Interviewer: What are the two proteins, and how does the starting design sit?

Designer: The target is an anaphase-promoting complex subunit 4 WD40 domain-containing protein from Endozoicomonas sp. 8E, and the design is a 63-residue minibinder.

Target: MVRKNTIHENNVASAALSAEACHLLTGSRDNTAKIYRHMADGSWETITTIPHESWVNATVFSLDGEHALTASRDGTAKIYSLGCDGSWSEKACLSHDGWVQSASFSDDGSYVVTAGGHMVKITELKRSDLLPASPLFQRICTIL

Starting design: MKKKSSNKFNVKFETDSGNEIIVPIRIEDGKIYVKVIMISKDGEYEKSFEMDASKLYEFEVIQ

A model of the two together, with the target as the first chain:
Amino acid sequence: MVRKNTIHENNVASAALSAEACHLLTGSRDNTAKIYRHMADGSWETITTIPHESWVNATVFSLDGEHALTASRDGTAKIYSLGCDGSWSEKACLSHDGWVQSASFSDDGSYVVTAGGHMVKITELKRSDLLPASPLFQRICTIL
Amino acid sequence: MKKKSSNKFNVKFETDSGNEIIVPIRIEDGKIYVKVIMISKDGEYEKSFEMDASKLYEFEVIQ
Repeated sequence: MVRKNTIHENNVASAALSAEACHLLTGSRDNTAKIYRHMADGSWETITTIPHESWVNATVFSLDGEHALTASRDGTAKIYSLGCDGSWSEKACLSHDGWVQSASFSDDGSYVVTAGGHMVKITELKRSDLLPASPLFQRICTIL
Repeated sequence: MKKKSSNKFNVKFETDSGNEIIVPIRIEDGKIYVKVIMISKDGEYEKSFEMDASKLYEFEVIQ
């Protein structure tokens, strides 16, 4: 159950709960994703709004609950990380040449894969050069 | 089973022509092992490669 200040305009396209339901992440056709904290009274409080320029169609938490990932039709995927003060901040913005259709964390949460347009990106979260988008080793993969 | 940091993940997406692309990925011992699978009406195609996990990677799926 989400409090009224957490409601997207009736266009929620995706949602994810973190481990032990500490946080909720929603993605919406209102061009935002939102991260909510589970409060002691059982309610959810919006603590972060993640802006995009189009629909947010995929949302995922890492298994440890310390990273959040959004995928949008604006051609970007965004990674947010939980700080020691309980706040969430943007760690990366990954650009694709079309809608980001799919995004996933590795099992231990140290890597992210995103797919959109004609590109697949594999990103290691602990790299200090993720913002702005880093120079990438480019490989052309021909599917026969 | 000691692989608590064996990093398996995948993505799926669909091309404009309706082909399904699946990209299973495994990261182990400083290497990234990638398989790109395309499922089309004409059959299943795949290509595999490996690369050094110390770098960021981007690759293009060409139809």

Every structure and outcome here is a computer prediction, and none is measured. The binder's first strand lays Phe9, Val11 and Phe13 across a target surface that includes Val113 and Ala115. Its fifth strand pairs with the target's backbone at Val120 and Ile122, and binder Glu58 forms a salt bridge with target Lys121. Each round is compared with the reference, the best design so far.

Interviewer: What does S6A do?

Designer: It is predicted to be neutral, so the reference stays. Serine and alanine both just graze target Asp107 from this loop, suggesting the hydroxyl contributes little.

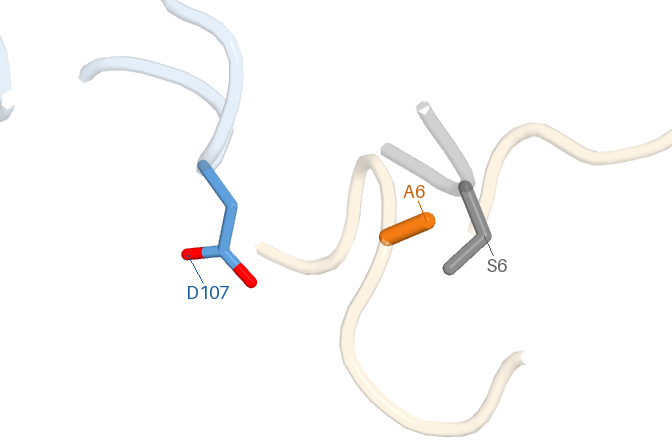
S6A beside target Asp107, with the old side chain gray, the new one orange and target residues blue. These views use one predicted model apiece and draw its polar contacts as dashes; the text counts only contacts that most of the models share.

Interviewer: And E60Y?

Designer: The modelled interface is about as good as before, and Glu60 stays. In the fifth strand, tyrosine keeps the contact with target His118, adds Met119, Arg139 and Cys141, and makes backbone hydrogen bonds with Ile140 and Thr142. Elsewhere, binder Asn7 loses its bond to target Ser106, so gains and losses may cancel.

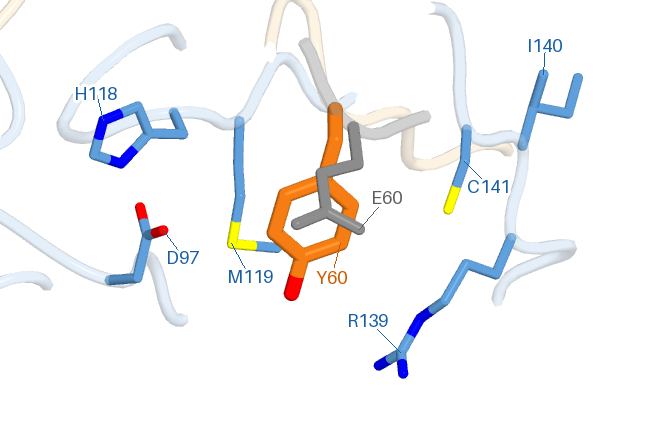
E60Y with target His118, Met119, Arg139 and Cys141.

Interviewer: What about F9W?

Designer: It is a poorer predicted binder and is dropped. Phe9 rests against target Phe105, Ser106, Tyr111, Val112 and Val113. With tryptophan the complex cannot be placed reliably, perhaps because the double ring is too bulky for that site.

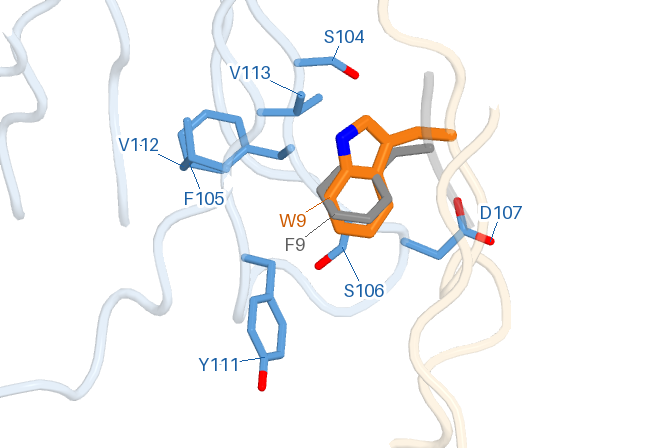
F9W overlaid on the earlier pose, near target Phe105, Tyr111 and Val113.

Interviewer: How does V23D fare?

Designer: The modelled interface deteriorates, so valine stays. Val23, in the second strand, only brushes target Val120, yet the aspartate variant has no dependable binding position. A charge among nonpolar neighbours could be costly, or could disturb the binder's own sheet.

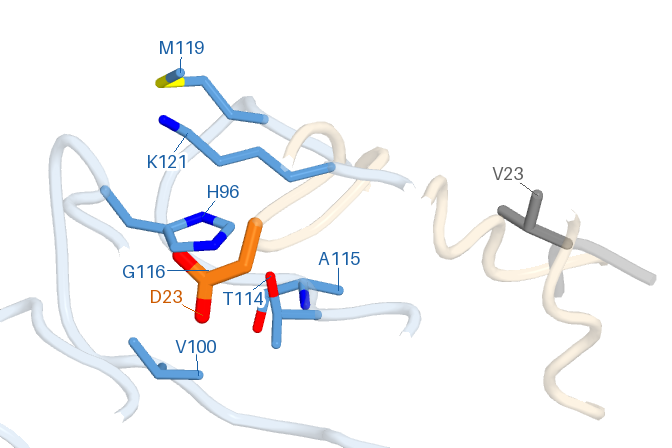
V23D overlaid on the earlier pose, near target Ala115, Gly116 and Met119.

Interviewer: What happens with E50Q/Y57N?

Designer: The pair is predicted to be deleterious and is discarded. Glu50, in the fourth strand, has no lasting target contact, while Tyr57 pairs its backbone with target Ile122. The variant's placement is uncertain. Asparagine is a poor strand former, but the two mutations cannot be judged separately.

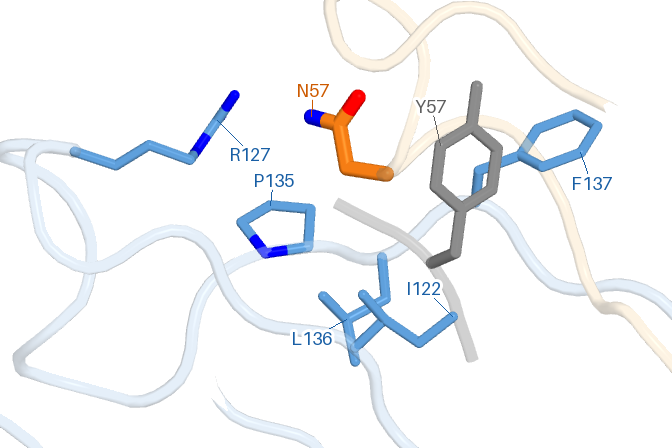
Y57N overlaid on the earlier pose, near target Ile122, Leu136 and Phe137.

Interviewer: And K4D?

Designer: The modelled interface improves, making this the new reference. Neither residue holds a contact with the target from this N-terminal loop, so contacts don't explain it. A longer-range effect of reversing the charge is possible.

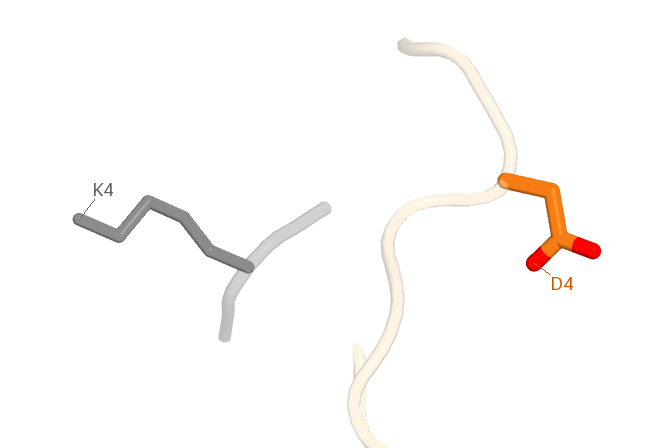
K4D, with the old binder overlaid on the new pose and no target residue close enough to show.

Interviewer: What comes of E58R?

Designer: It is a far poorer predicted binder, and glutamate stays. Glu58 lies against target Met119, Lys121 and Arg139, forming a salt bridge with the lysine. Arginine leaves no trustworthy pose, probably because it puts a positive charge beside two others.

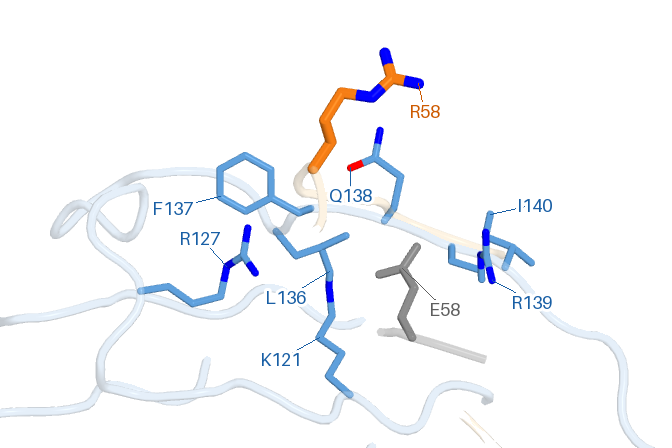
E58R overlaid on the earlier pose, near target Lys121 and Arg139.

Interviewer: What does F9M do?

Designer: The modelled interface improves greatly, and this becomes the reference. Methionine touches the same target residues as phenylalanine, while new hydrogen bonds link the backbone of binder Lys8 to target Asp107 and that of binder Asn10 to target Ser104. A slim, flexible side chain may let the first strand settle closer than a ring allows.

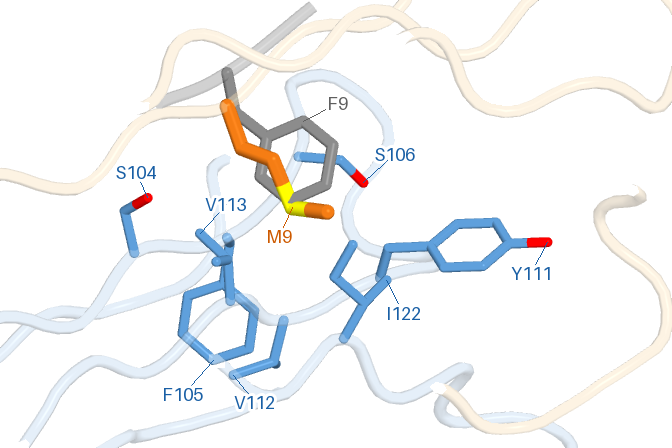
F9M among target Phe105, Ser106, Tyr111, Val112 and Val113.

Interviewer: And S5P?

Designer: Predicted binding is essentially unchanged, so serine stays. Neither residue engages the target, and this loop apparently tolerates proline's rigidity.

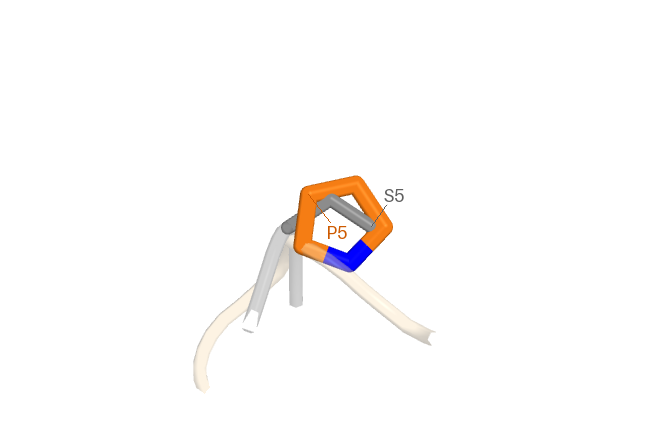
S5P, with no target residue close enough to show.

Interviewer: How about M9Y?

Designer: It is predicted to be strongly deleterious, so Met9 remains. Methionine's fit against target Phe105, Tyr111 and Val113 gives way to an unreliable pose. Taken with phenylalanine and tryptophan, this suggests the site prefers a flexible nonpolar chain to an aromatic ring.

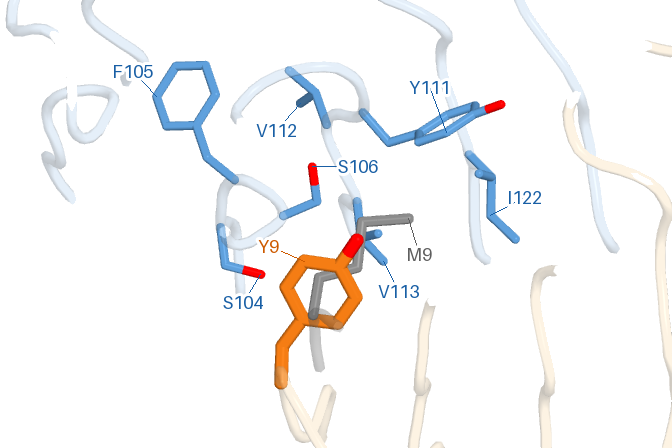
M9Y near target Phe105, Tyr111 and Val113.

Interviewer: What happens with F13W?

Designer: This is a better predicted binder and takes over as the reference. Tryptophan meets the same target residues as phenylalanine: Gln101, Ala115 and Val120. This part of the first strand seems to have room for a broader ring, which may cover them more fully.

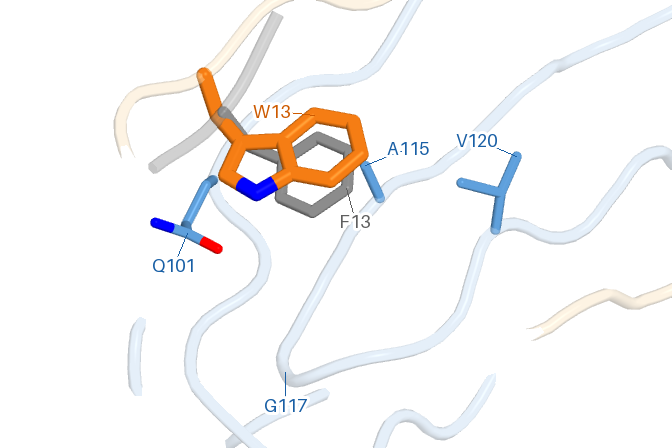
F13W with target Gln101, Ala115, Gly117 and Val120.

Interviewer: And K47N/F49Q?

Designer: The modelled interface deteriorates, and neither is kept. Both sit in the fourth strand, facing the target's C-terminal tail. Lys47 only skims that tail, whereas asparagine contacts target Leu144. Phe49 covers target Ile140 and Thr142, whereas glutamine shifts to Ile143. Losing that nonpolar cover is a plausible cause, though neither mutation is isolated.

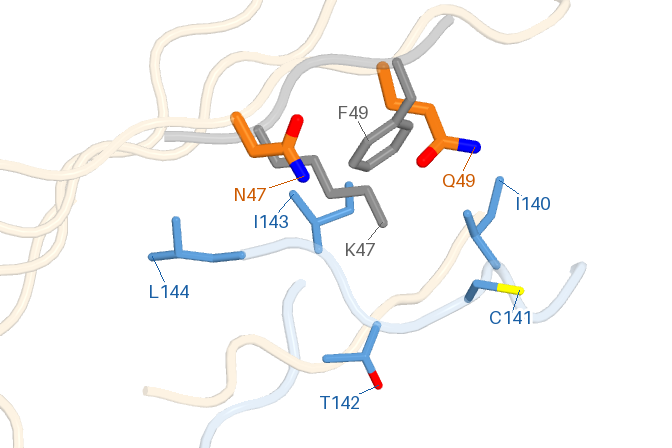
K47N/F49Q beside the target's tail, from Ile140 to Leu144.

Interviewer: What about S17D/L56S?

Designer: Together they are predicted to be beneficial, and both enter the reference. Binder position 17, in a loop, goes from no stable contact to grazing target His118. In the loop before the fifth strand, Ser56 gives up leucine's contacts with target Thr123, Arg127 and Leu130, keeps Phe137 and Gln138, and hydrogen bonds to the backbone of Glu124. Binder Trp13 also gains contact with target Gly116 and a bond to the backbone of Gly117. The new bonds may help, but neither mutation can take sole credit.

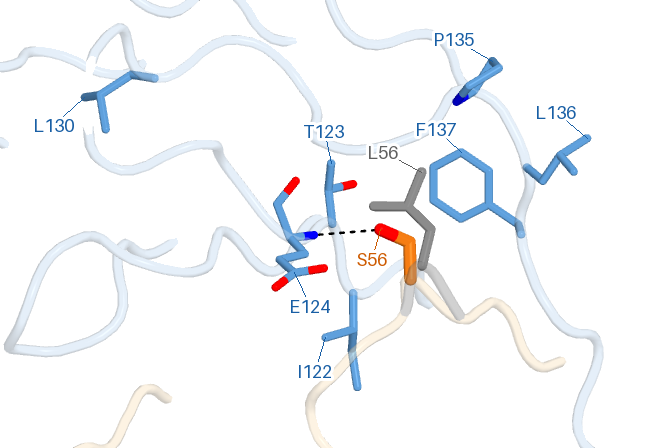
L56S with target Thr123, Glu124, Leu130 and Phe137.

Interviewer: How does S56P fare?

Designer: The modelled interface deteriorates sharply, so serine stays. Proline only brushes target Gln138, losing the backbone pairing with it, the bond to Glu124 and the contact with Phe137. It lacks the backbone NH that both leucine and serine offer, which may explain the lost pairing.

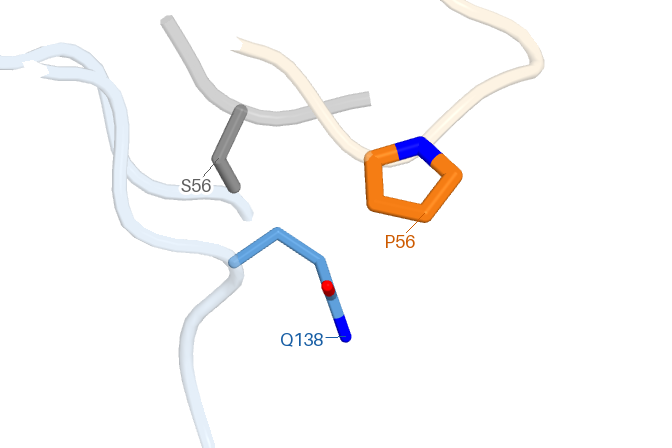
S56P near target Gln138, with the old binder overlaid on the new pose.

Interviewer: And Y57I?

Designer: It is a poorer predicted binder and is set aside. Isoleucine preserves the backbone pairing with target Ile122 but loses tyrosine's contacts with Gln138 and Ile140. The ring probably helps hold the target's tail, and gains elsewhere don't compensate.

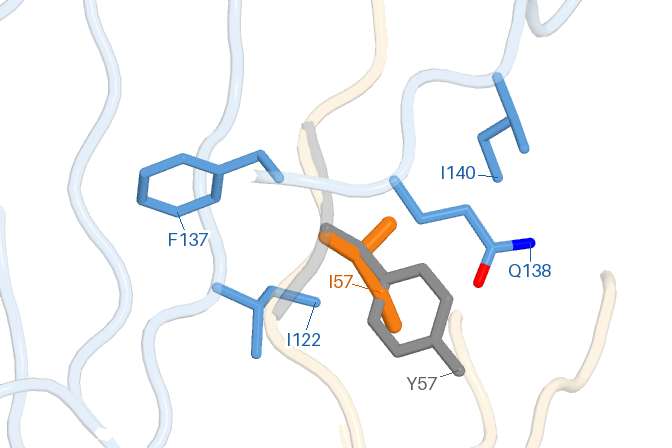
Y57I with target Ile122, Gln138 and Ile140.

Interviewer: What does S6G do?

Designer: It is predicted to be neutral, leaving the reference as it is. Like serine and alanine, glycine makes only glancing contact with target Asp107, so this side chain seems dispensable.

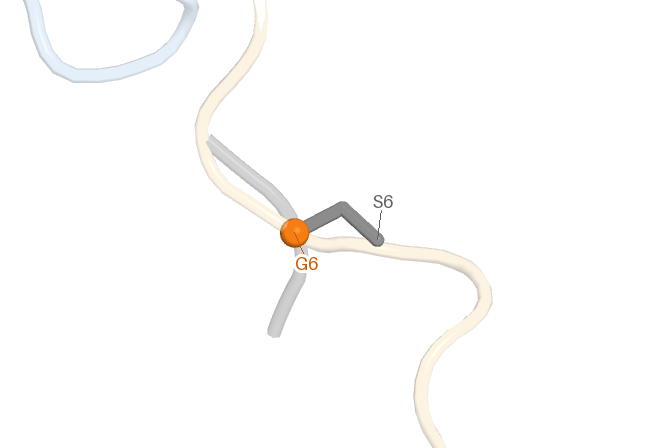
S6G, with no target residue close enough to show.

Interviewer: And M38Q?

Designer: The modelled interface holds level, and methionine stays. Both residues reach from the third strand to target Leu144, perhaps because their similar length matters more than their polarity.

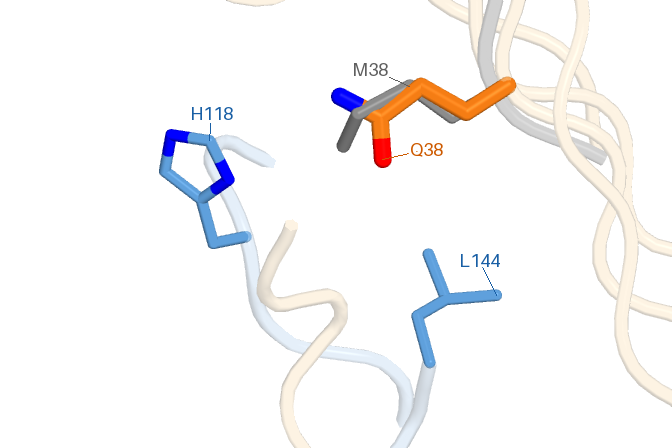
M38Q with target His118 and Leu144.

Interviewer: What comes of I62T?

Designer: Predicted binding is about the same, so it isn't adopted. Near the binder's C-terminus, threonine trades isoleucine's contact with target Ile143 for a hydrogen bond to the backbone of Thr142, apparently an even exchange. Backbone pairing with Leu144 persists.

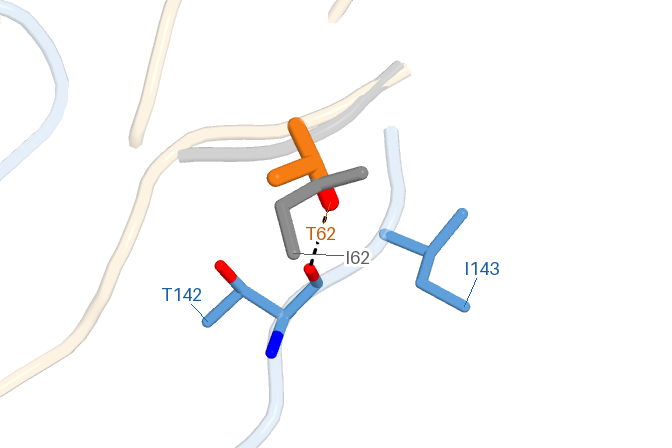
I62T with target Thr142 and Ile143.

Interviewer: What happens with E46Y/Y57M?

Designer: The pair is predicted to be deleterious and is dropped. Position 46, in the fourth strand, just grazes target Leu144 either way. Met57 still pairs with target Ile122 but loses Gln138 and Ile140, and binder Trp13 loses target Gly116 and Gly117. The resemblance to Y57I points to the missing ring, although E46Y could contribute.

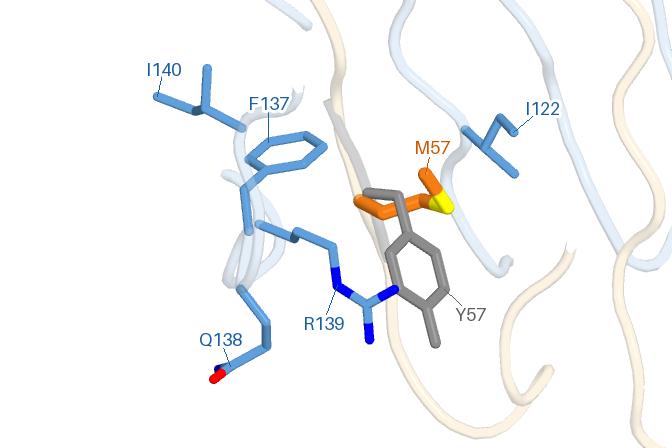
Y57M with target Ile122, Gln138 and Ile140.

Interviewer: Which design is best overall?

Designer: The one carrying K4D/F9M/F13W/S17D/L56S. It is a far better predicted binder than the start, and its interface is modelled with confidence.

Final design: MKKDSSNKMNVKWETDDGNEIIVPIRIEDGKIYVKVIMISKDGEYEKSFEMDASKSYEFEVIQ

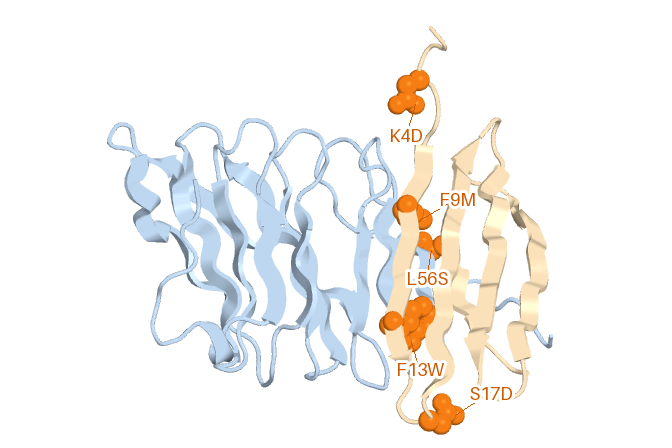
The final complex, with the target pale blue, the binder pale orange and the side chains that differ from the start as orange spheres.

Interviewer: So what does this target want from a binder?

Designer: The predictions favor two main gripping strands. On the binder's first, they favor flexible, nonpolar methionine at 9 against target Phe105, Tyr111 and Val113, and a broad tryptophan at 13 over target Ala115 and Val120. On the fifth, they favor backbone pairing with the target, tyrosine at 57 against target Gln138 and Ile140, and an acid at 58 facing target Lys121 and Arg139.

Serine at binder position 56 with aspartate at 17 is favored as a pair, aspartate at 4 helps for unclear reasons, and Phe49 is probably worth keeping against the target's tail. Binder positions 5, 6, 38, 60 and 62 tolerate the substitutions tried. The predictions argue against aromatic rings at 9, aspartate at 23, proline at 56, losing the ring at 57 and a positive charge at 58.